Arg19 was the busiest residue of this site, a positively charged side chain on a helical surface where the nanobody met it from three positions at once. The target was tubulin-specific chaperone A from Spirurina, a member of a protein family that assists the folding of beta-tubulin. The structures and the effects on binding given here were all computed by predictive modelling; none was measured, and they are best read as reasonable estimates.

Target sequence, tubulin-specific chaperone A: MADAALLKEVNIKTGIVKRLVKELACYKKEAEKEESKLKSMKADPKADEYLVKKQAEVLQDTRQMIPNCTQRVVKALEDLKKVSFLELPS

The site was made of helical residues. One stretch, from Lys8 to Tyr27, offered the nonpolar Ile12 and Ile16 with the small Gly15 between them, then Arg19, Lys22, Glu23, Cys26 and Tyr27. A second, from Asp61 to Arg72, supplied an acid, the polar Gln64 and Asn68, and the nonpolar Met65.

Starting nanobody sequence, numbered sequentially along the chain shown: QVQLQESGGGLVQAGGSLRLSCAASGSNLRINLMGWYRQAPGKQRELVAAISKFGIPNYANSVKGRFTISRDNAANTVYLQMNSLKPEDTAVYYCNVEVILGGGGLEDYWGQGTQVTVSS

Computed backbone of the complex, before any changes:
């Protein structure tokens, strides 16, 4: 009973950590792509000013997701450690 | 403000299949995570599956191999394909979305829930 319940919790929390780590890497890559797109739009004299402003806002929001994802990775790792018997002593 | 429209629940025989869907709507909507939770009577609400905006999923072990989560980012819609259903899958299924705020924070929105009943 305890081994099966512990394994279930460990598996769920490990899956969350793995997803969040991949998500963080993807946000970093997305920010790079969005920055390149914004630079291209600013260099185009026919670019729509509204769309340039919207793209800049998207980039800013994506960059701000990186520290938020980092914090969520740390939290997920802490939650995983709490269910592991290796982290029972404080 | 975000509105969620869930559909696809119902009564099905064991071994059968159902497909849940949840469409999110709102102005300037950006969604990070979409997913499904379930709650059976007398039990705590539990994660079933979630999928990031990048298509990266995670599943509860009890549904791996039987359920598939997917999303259509252009339609802000998440789907849960549920195959090989068991009576133990009987629960109210709730859609959950994480909306990205202008400052990079996240806000959770929940659907009203849809009943899935699996008869033996």

In the starting model, CDR1 placed Arg30 in a salt bridge with target Asp61, Asn32 in hydrogen bonds with Glu23 and Tyr27, and Leu33 against Arg19. In CDR2, Lys53 and Phe54 covered the region around Tyr27, Ile56 lay on Arg19 and Lys22, and Asn58 hydrogen-bonded to Arg19. In CDR3, Ile100 and Leu106 met Met65, and the backbone of Gly104 hydrogen-bonded to Asn68. Below, "the parent" is the best design up to that point, and each mutant was built from it.

### Mutant 1: K53R/N58E/L106I

Carrying K53R/N58E/L106I, the binder was predicted to form a weaker interaction with the target than the parent did. In the parent, Lys53 lay on Tyr27 and paired with Glu30, Asn58 hydrogen-bonded to Arg19, and Leu106 rested on Met65 and Arg72. The mutant could not be placed reliably on the target, so its new contacts are unknown. Glu58 might have been expected to suit Arg19 by charge, but any such benefit did not carry the combination, and the three mutations cannot be judged separately. The parent was retained.

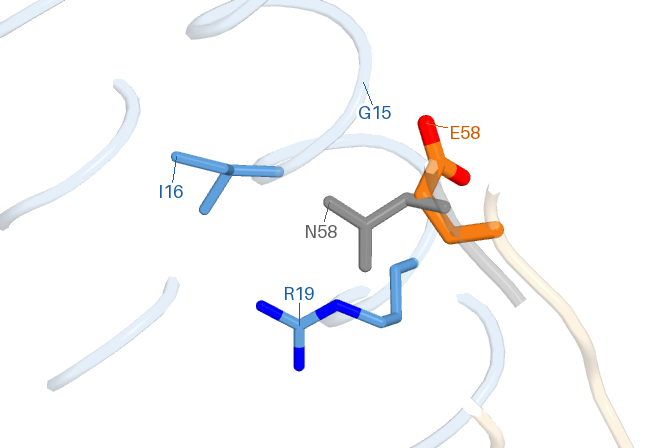
Close-up of N58E, with the old side chain in gray, the new one in orange and target residues Gly15, Ile16 and Arg19 in blue. In every panel, a dashed line is a polar contact in that particular model; a bond that most other predictions lack is treated as absent in the text.

### Mutant 2: N58L

Binding strength for the N58L mutant was predicted to be higher than for the parent. This CDR2 residue gave up its hydrogen bond to Arg19 and settled instead against Ile12, Gly15 and Ile16. Elsewhere, binder Arg30 added packing against Asp61 and framework Leu47 reached Ile12, while Leu106 lost its contact with Met65. A likely reason for the gain is that a nonpolar side chain suited the two isoleucines better than a polar one. N58L was carried forward, and the mutant became the new parent.

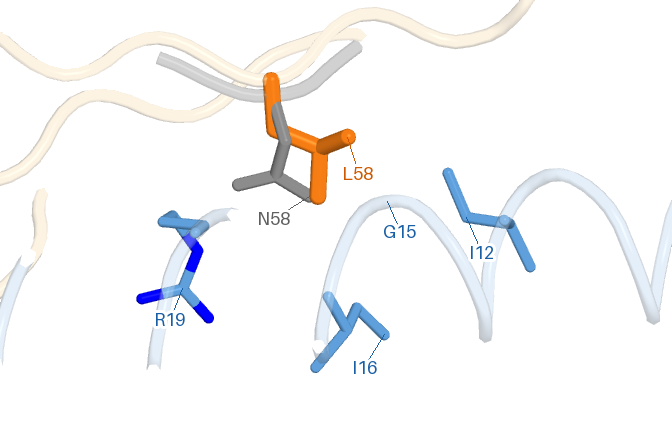
Close-up of N58L beside target residues Ile12, Gly15, Ile16 and Arg19.

### Mutant 3: F54K/L58S/L106Q

The predicted grip of the F54K/L58S/L106Q mutant on the target loosened greatly. The parent had used Phe54 against Cys26 and Tyr27, Leu58 against Ile12, Gly15 and Ile16, and Leu106 against Arg72. No dependable arrangement was obtained for the mutant, so the fate of these contacts is unclear. All three mutations replaced a nonpolar side chain with a polar or charged one, which probably weakened the nonpolar part of the interface, although their individual shares remain unknown. The parent stayed in place.

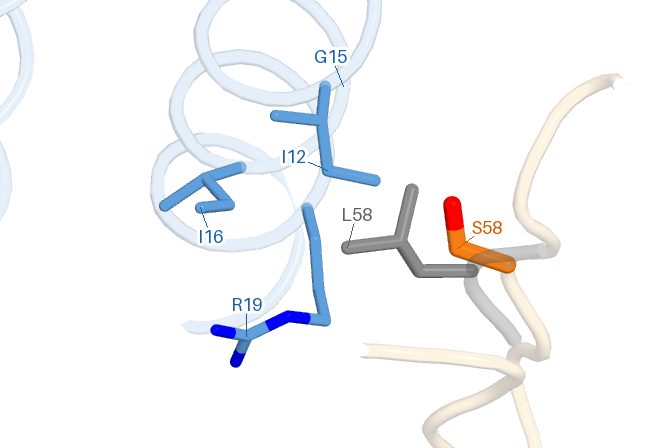
Close-up of L58S, laid onto the earlier design's pose, with target residues Ile12, Gly15, Ile16 and Arg19.

### Mutant 4: G103T

The binder bearing G103T was predicted to stick to the target far worse than the parent. Gly103, in CDR3, had made only marginal contact with target Gln64. The model gave no trustworthy position for Thr103. The larger side chain may have been hard to fit at this close approach, but so slight an original contact does not by itself explain so large a loss. The mutation was not kept.

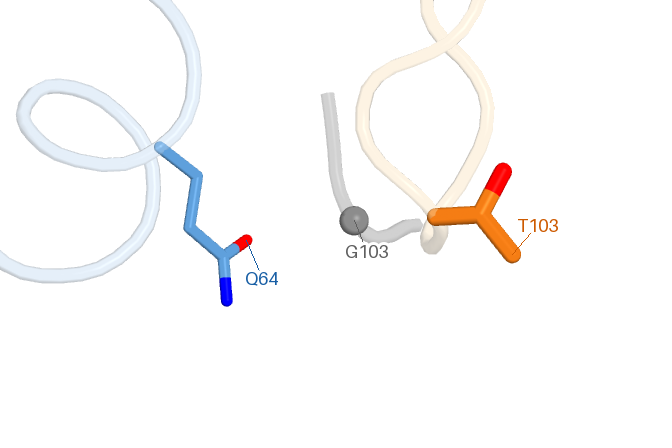
Close-up of G103T, laid onto the earlier design's pose, with target residue Gln64.

### Mutant 5: L33G/E98L

Predicted affinity for the L33G/E98L mutant went down sharply. In the parent, Leu33 of CDR1 lay against Arg19, whereas Glu98 of CDR3 came only marginally near Arg72. The mutant's binding arrangement was too uncertain to show what replaced them. L33G removed a whole side chain from a real contact and E98L removed a negative charge near an arginine; either could have contributed, and the pair does not separate them. The parent was unchanged.

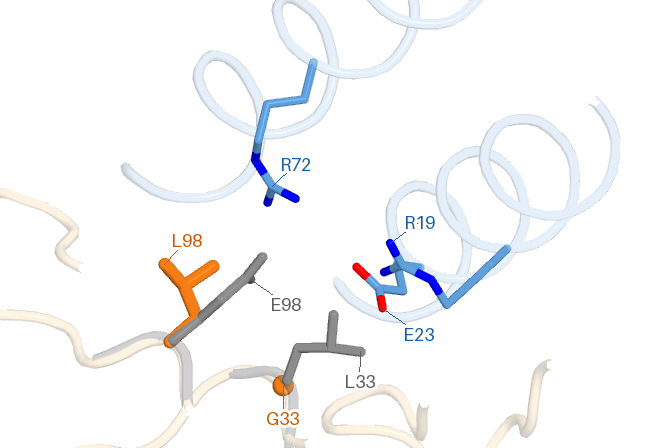
Close-up of L33G and E98L, laid onto the earlier design's pose, with target residues Arg19, Glu23 and Arg72.

### Mutant 6: R30K

As a result of R30K, predicted affinity held at about the parent's level. Arg30, in CDR1, had both packed against Asp61 and formed a salt bridge with it. Lys30 kept the salt bridge but not the packing. The retained positive charge probably accounts for the similar result, with the extra packing adding little. Because the mutant offered no advantage, arginine remained in the parent.

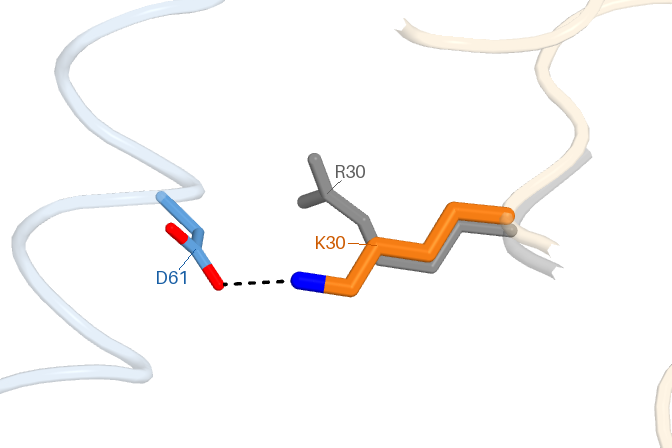
Close-up of R30K beside target residue Asp61.

### Mutant 7: L58F

Carrying L58F, the binder was predicted to form a far weaker interaction with the target than the parent did. Leu58 had occupied the nonpolar patch of Ile12, Gly15 and Ile16. Phe58 is also nonpolar, yet the mutant had no reliably predicted placement there. Size is the probable difficulty: the bulkier aromatic ring may not have fitted where leucine did. Leu58 was therefore kept.

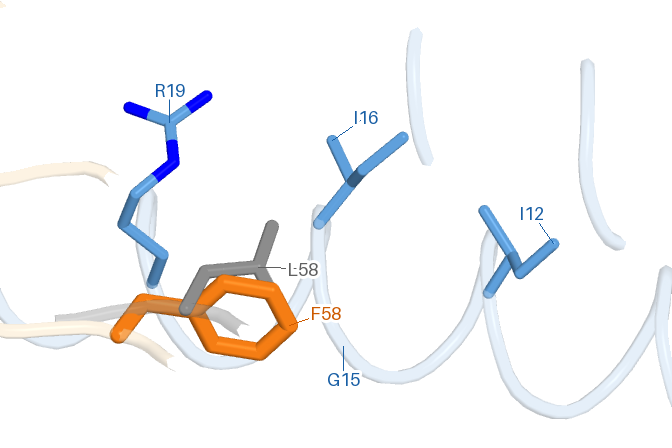
Close-up of L58F beside target residues Ile12, Gly15, Ile16 and Arg19.

### Mutant 8: K53R/F54L/G104V

Binding strength for the K53R/F54L/G104V mutant was predicted to be far lower than for the parent. Lys53 and Phe54 had both lain on Tyr27, with Phe54 also touching Cys26, and the backbone of Gly104 had hydrogen-bonded to Asn68. The model did not settle on a usable pose for the mutant. F54L took away an aromatic ring that had faced Tyr27, and G104V added bulk at a close backbone contact; both are plausible causes, but neither was isolated. The parent was retained.

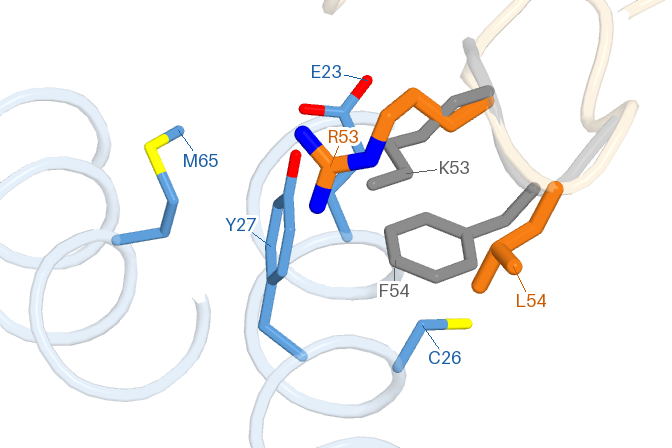
Close-up of K53R and F54L, laid onto the earlier design's pose, with target residues Glu23, Cys26, Tyr27 and Met65.

### Mutant 9: R30Y

The grip of the R30Y mutant on the target was predicted to loosen greatly. Arg30 had packed against Asp61 and bridged to it by charge; Tyr30 made no lasting contact with the target. Phe54 gained packing on target Glu30, which did not make up for the change. Loss of the positive charge opposite Asp61 is the likely reason, in keeping with the nearly unchanged result for lysine at the same position. Arg30 stayed.

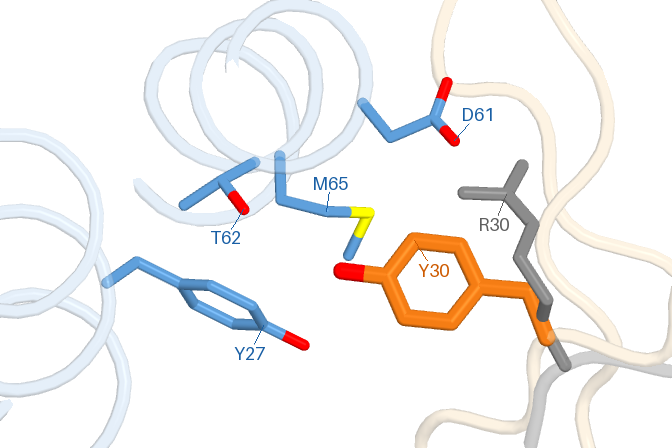
Close-up of R30Y beside target residues Tyr27, Asp61, Thr62 and Met65.

### Mutant 10: R30W/S52I/G104S

The binder bearing R30W/S52I/G104S was predicted to stick to the target far worse than the parent. The parent's Arg30 held Asp61, Ser52 of CDR2 only grazed Glu23, and the Gly104 backbone hydrogen-bonded to Asn68. Contacts in the mutant could not be read with confidence. R30W again removed the charge that faced Asp61, a probable contributor, but the other two mutations may have added to the loss. None was carried forward.

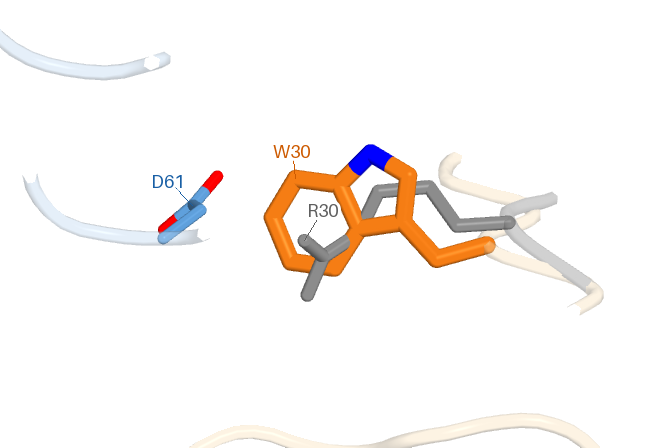
Close-up of R30W, laid onto the earlier design's pose, with target residue Asp61.

### Mutant 11: I100A

Predicted affinity for the I100A mutant went down. Ile100, in CDR3, had packed against Met65, but Ala100 held no steady contact with the target. Framework Leu47 also lost its contact with Ile12. The shortened side chain probably left too little nonpolar surface to cover Met65. Ile100 was kept.

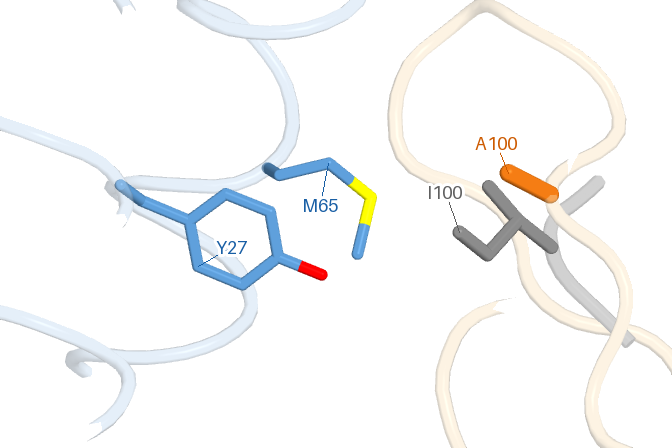
Close-up of I100A beside target residues Tyr27 and Met65.

### Mutant 12: G103K/G105L

As a result of G103K/G105L, predicted affinity increased. Gly103 had only skimmed Gln64; in the mutant, the backbone of Lys103 hydrogen-bonded to Gln64 and Asn68. Residue 105 remained at the margin of Asn68 as either glycine or leucine, and Arg30 lost its packing against Asp61. The added backbone hydrogen bonds are a reasonable source of the gain, though they do not show why lysine was tolerated where threonine was not, and the share due to G105L is unknown. Both mutations entered the new parent.

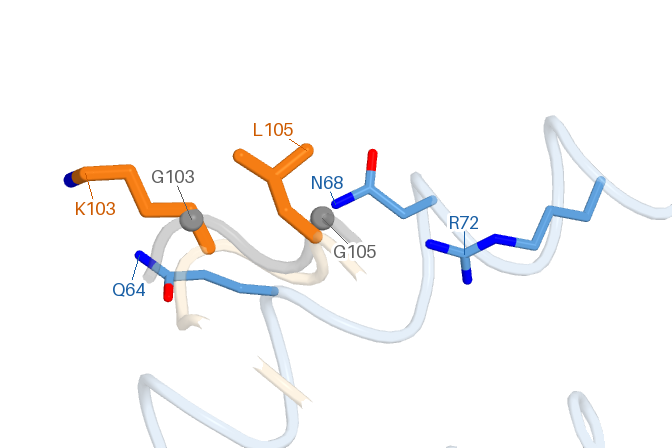
Close-up of G103K and G105L beside target residues Gln64, Asn68 and Arg72.

### Mutant 13: R30V/L33V/G102F

Carrying R30V/L33V/G102F, the binder was predicted to form a far weaker interaction with the target than the parent did. Arg30 had bridged to Asp61, Leu33 had packed on Arg19, and Gly102 of CDR3 had stood at the edge of Gln64. No firm pose emerged for the mutant. The uncharged Val30 could not have preserved the salt bridge, which probably contributed, while the effects of L33V and G102F cannot be separated from it. The parent was unchanged.

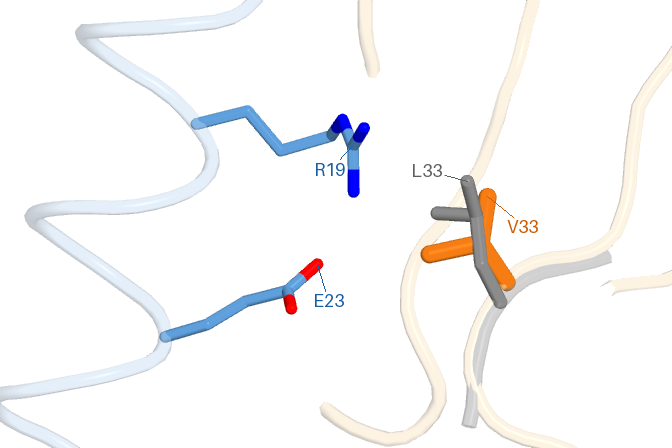
Close-up of L33V beside target residues Arg19 and Glu23.

### Mutant 14: I100M/G104L

Binding strength for the I100M/G104L mutant was predicted to be far lower than for the parent. Ile100 had covered Met65, and the Gly104 backbone had hydrogen-bonded to Asn68. How the mutant met the target was not predicted dependably. Methionine kept position 100 nonpolar, so the bulk added at Gly104 is the likelier problem, but the two were not tested apart. Neither was kept.

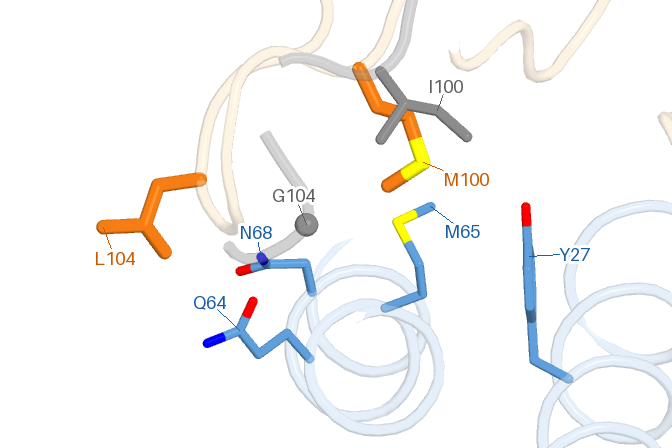
Close-up of I100M and G104L, laid onto the earlier design's pose, with target residues Tyr27, Gln64, Met65 and Asn68.

### Mutant 15: I31V/L58D

The predicted grip of the I31V/L58D mutant on the target loosened greatly. Residue 31, in CDR1, had no steady target contact before or after. Leu58 had packed on Gly15 and Ile16; Asp58 packed on Gly15 and Arg19 and formed a salt bridge with Arg19. The new charge pairing evidently did not offset the change, perhaps because a charged group suited the nonpolar patch poorly. The parent, with Leu58, was retained.

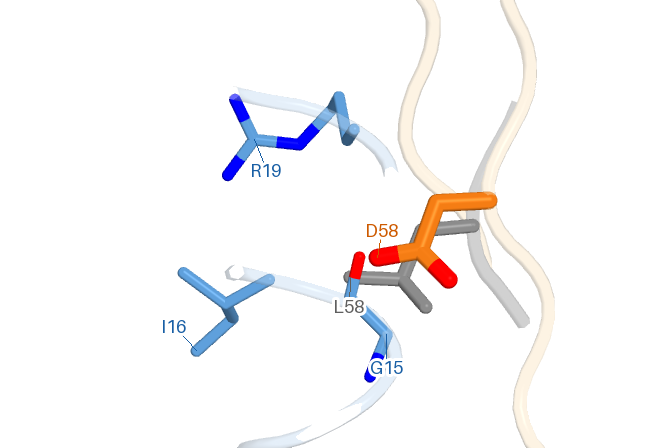
Close-up of L58D beside target residues Gly15, Ile16 and Arg19.

### Mutant 16: N28G/Y59L/L101I

The binder bearing N28G/Y59L/L101I was predicted to stick to the target better than the parent. Residues 28 in CDR1 and 101 in CDR3 made no steady contact with the target in either design. Tyr59 of CDR2 had just reached Ile12, and Leu59 did not. The contacts therefore do not explain the improvement, nor do they show which mutation mattered. All three were carried forward in the new parent.

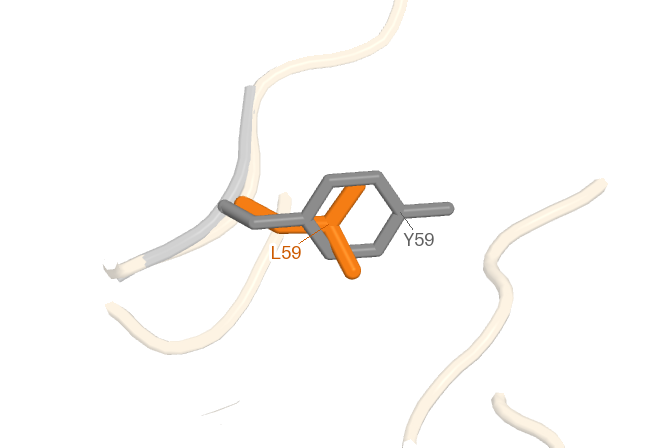
Close-up of Y59L, with no target residue close enough to be drawn.

### Mutant 17: I56W

Predicted affinity for the I56W mutant went down sharply. Ile56, in CDR2, had packed on Arg19, Lys22 and Glu23, whereas Trp56 kept only Lys22. Leu47 and Leu58 both lost their contacts with Ile12. The much larger side chain probably disturbed its neighbors as well as its own contacts. Ile56 was kept, which left the parent from mutant 16 as the best design overall.

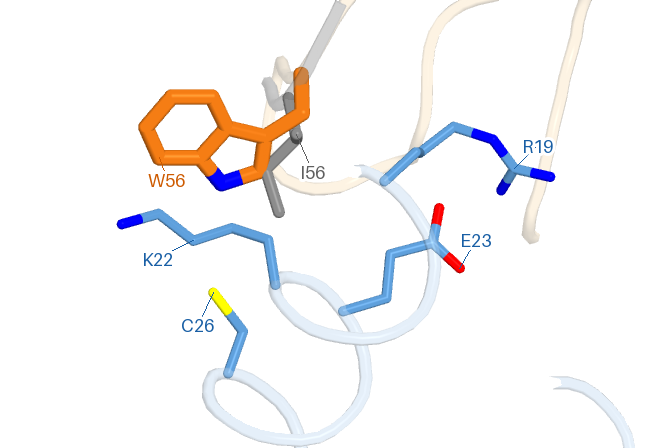
Close-up of I56W beside target residues Arg19, Lys22, Glu23 and Cys26.

### The final design and what the target favored

Final nanobody sequence, carrying N28G/N58L/Y59L/L101I/G103K/G105L: QVQLQESGGGLVQAGGSLRLSCAASGSGLRINLMGWYRQAPGKQRELVAAISKFGIPLLANSVKGRFTISRDNAANTVYLQMNSLKPEDTAVYYCNVEVIIGKGLLEDYWGQGTQVTVSS

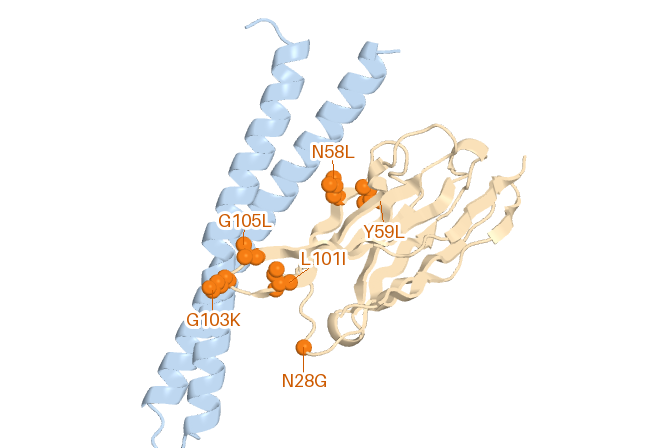
The whole final complex, with the target in pale blue, the binder in pale orange and the side chains that differ from the start as orange spheres.

The final design was predicted to bind far more strongly than the starting one, with a confidently modelled interface.

For the helical stretch around Ile12, Gly15 and Ile16, the predictions favored a mid-sized nonpolar side chain at binder position 58. Leucine was preferred to asparagine and to the bulkier phenylalanine, and the combinations carrying serine or an acid there also fared badly. Next to it, isoleucine at position 56 suited Arg19, Lys22 and Glu23, whereas tryptophan cost contacts.

Opposite Asp61, the predictions favored a positive charge at position 30. Arginine and lysine performed alike, tyrosine did not, and the combinations with tryptophan or valine were also poor. At position 100, isoleucine covered Met65 better than alanine; methionine was tried only alongside a change at Gly104, so its own merit is open.

Around Gln64 and Asn68, contact came through the binder's backbone. Lys103 was favorable together with Leu105, while Thr103 alone was not. Gly104 is best left as glycine, since every combination that replaced it lost heavily, though it was never changed alone. The same caution applies to Leu33, Lys53, Phe54 and Leu106: keeping them is the safer course, but their replacements were tested only in company.

Overall, the predictions favored compact nonpolar side chains on the isoleucine patch, a positive charge facing Asp61 and an undisturbed CDR3 backbone near Asn68. They counseled against oversized aromatics at positions 56 and 58, and against relying on a new salt bridge to Arg19 to replace nonpolar packing. The gain from N28G/Y59L/L101I remains unexplained by contacts, and offers no rule for those positions.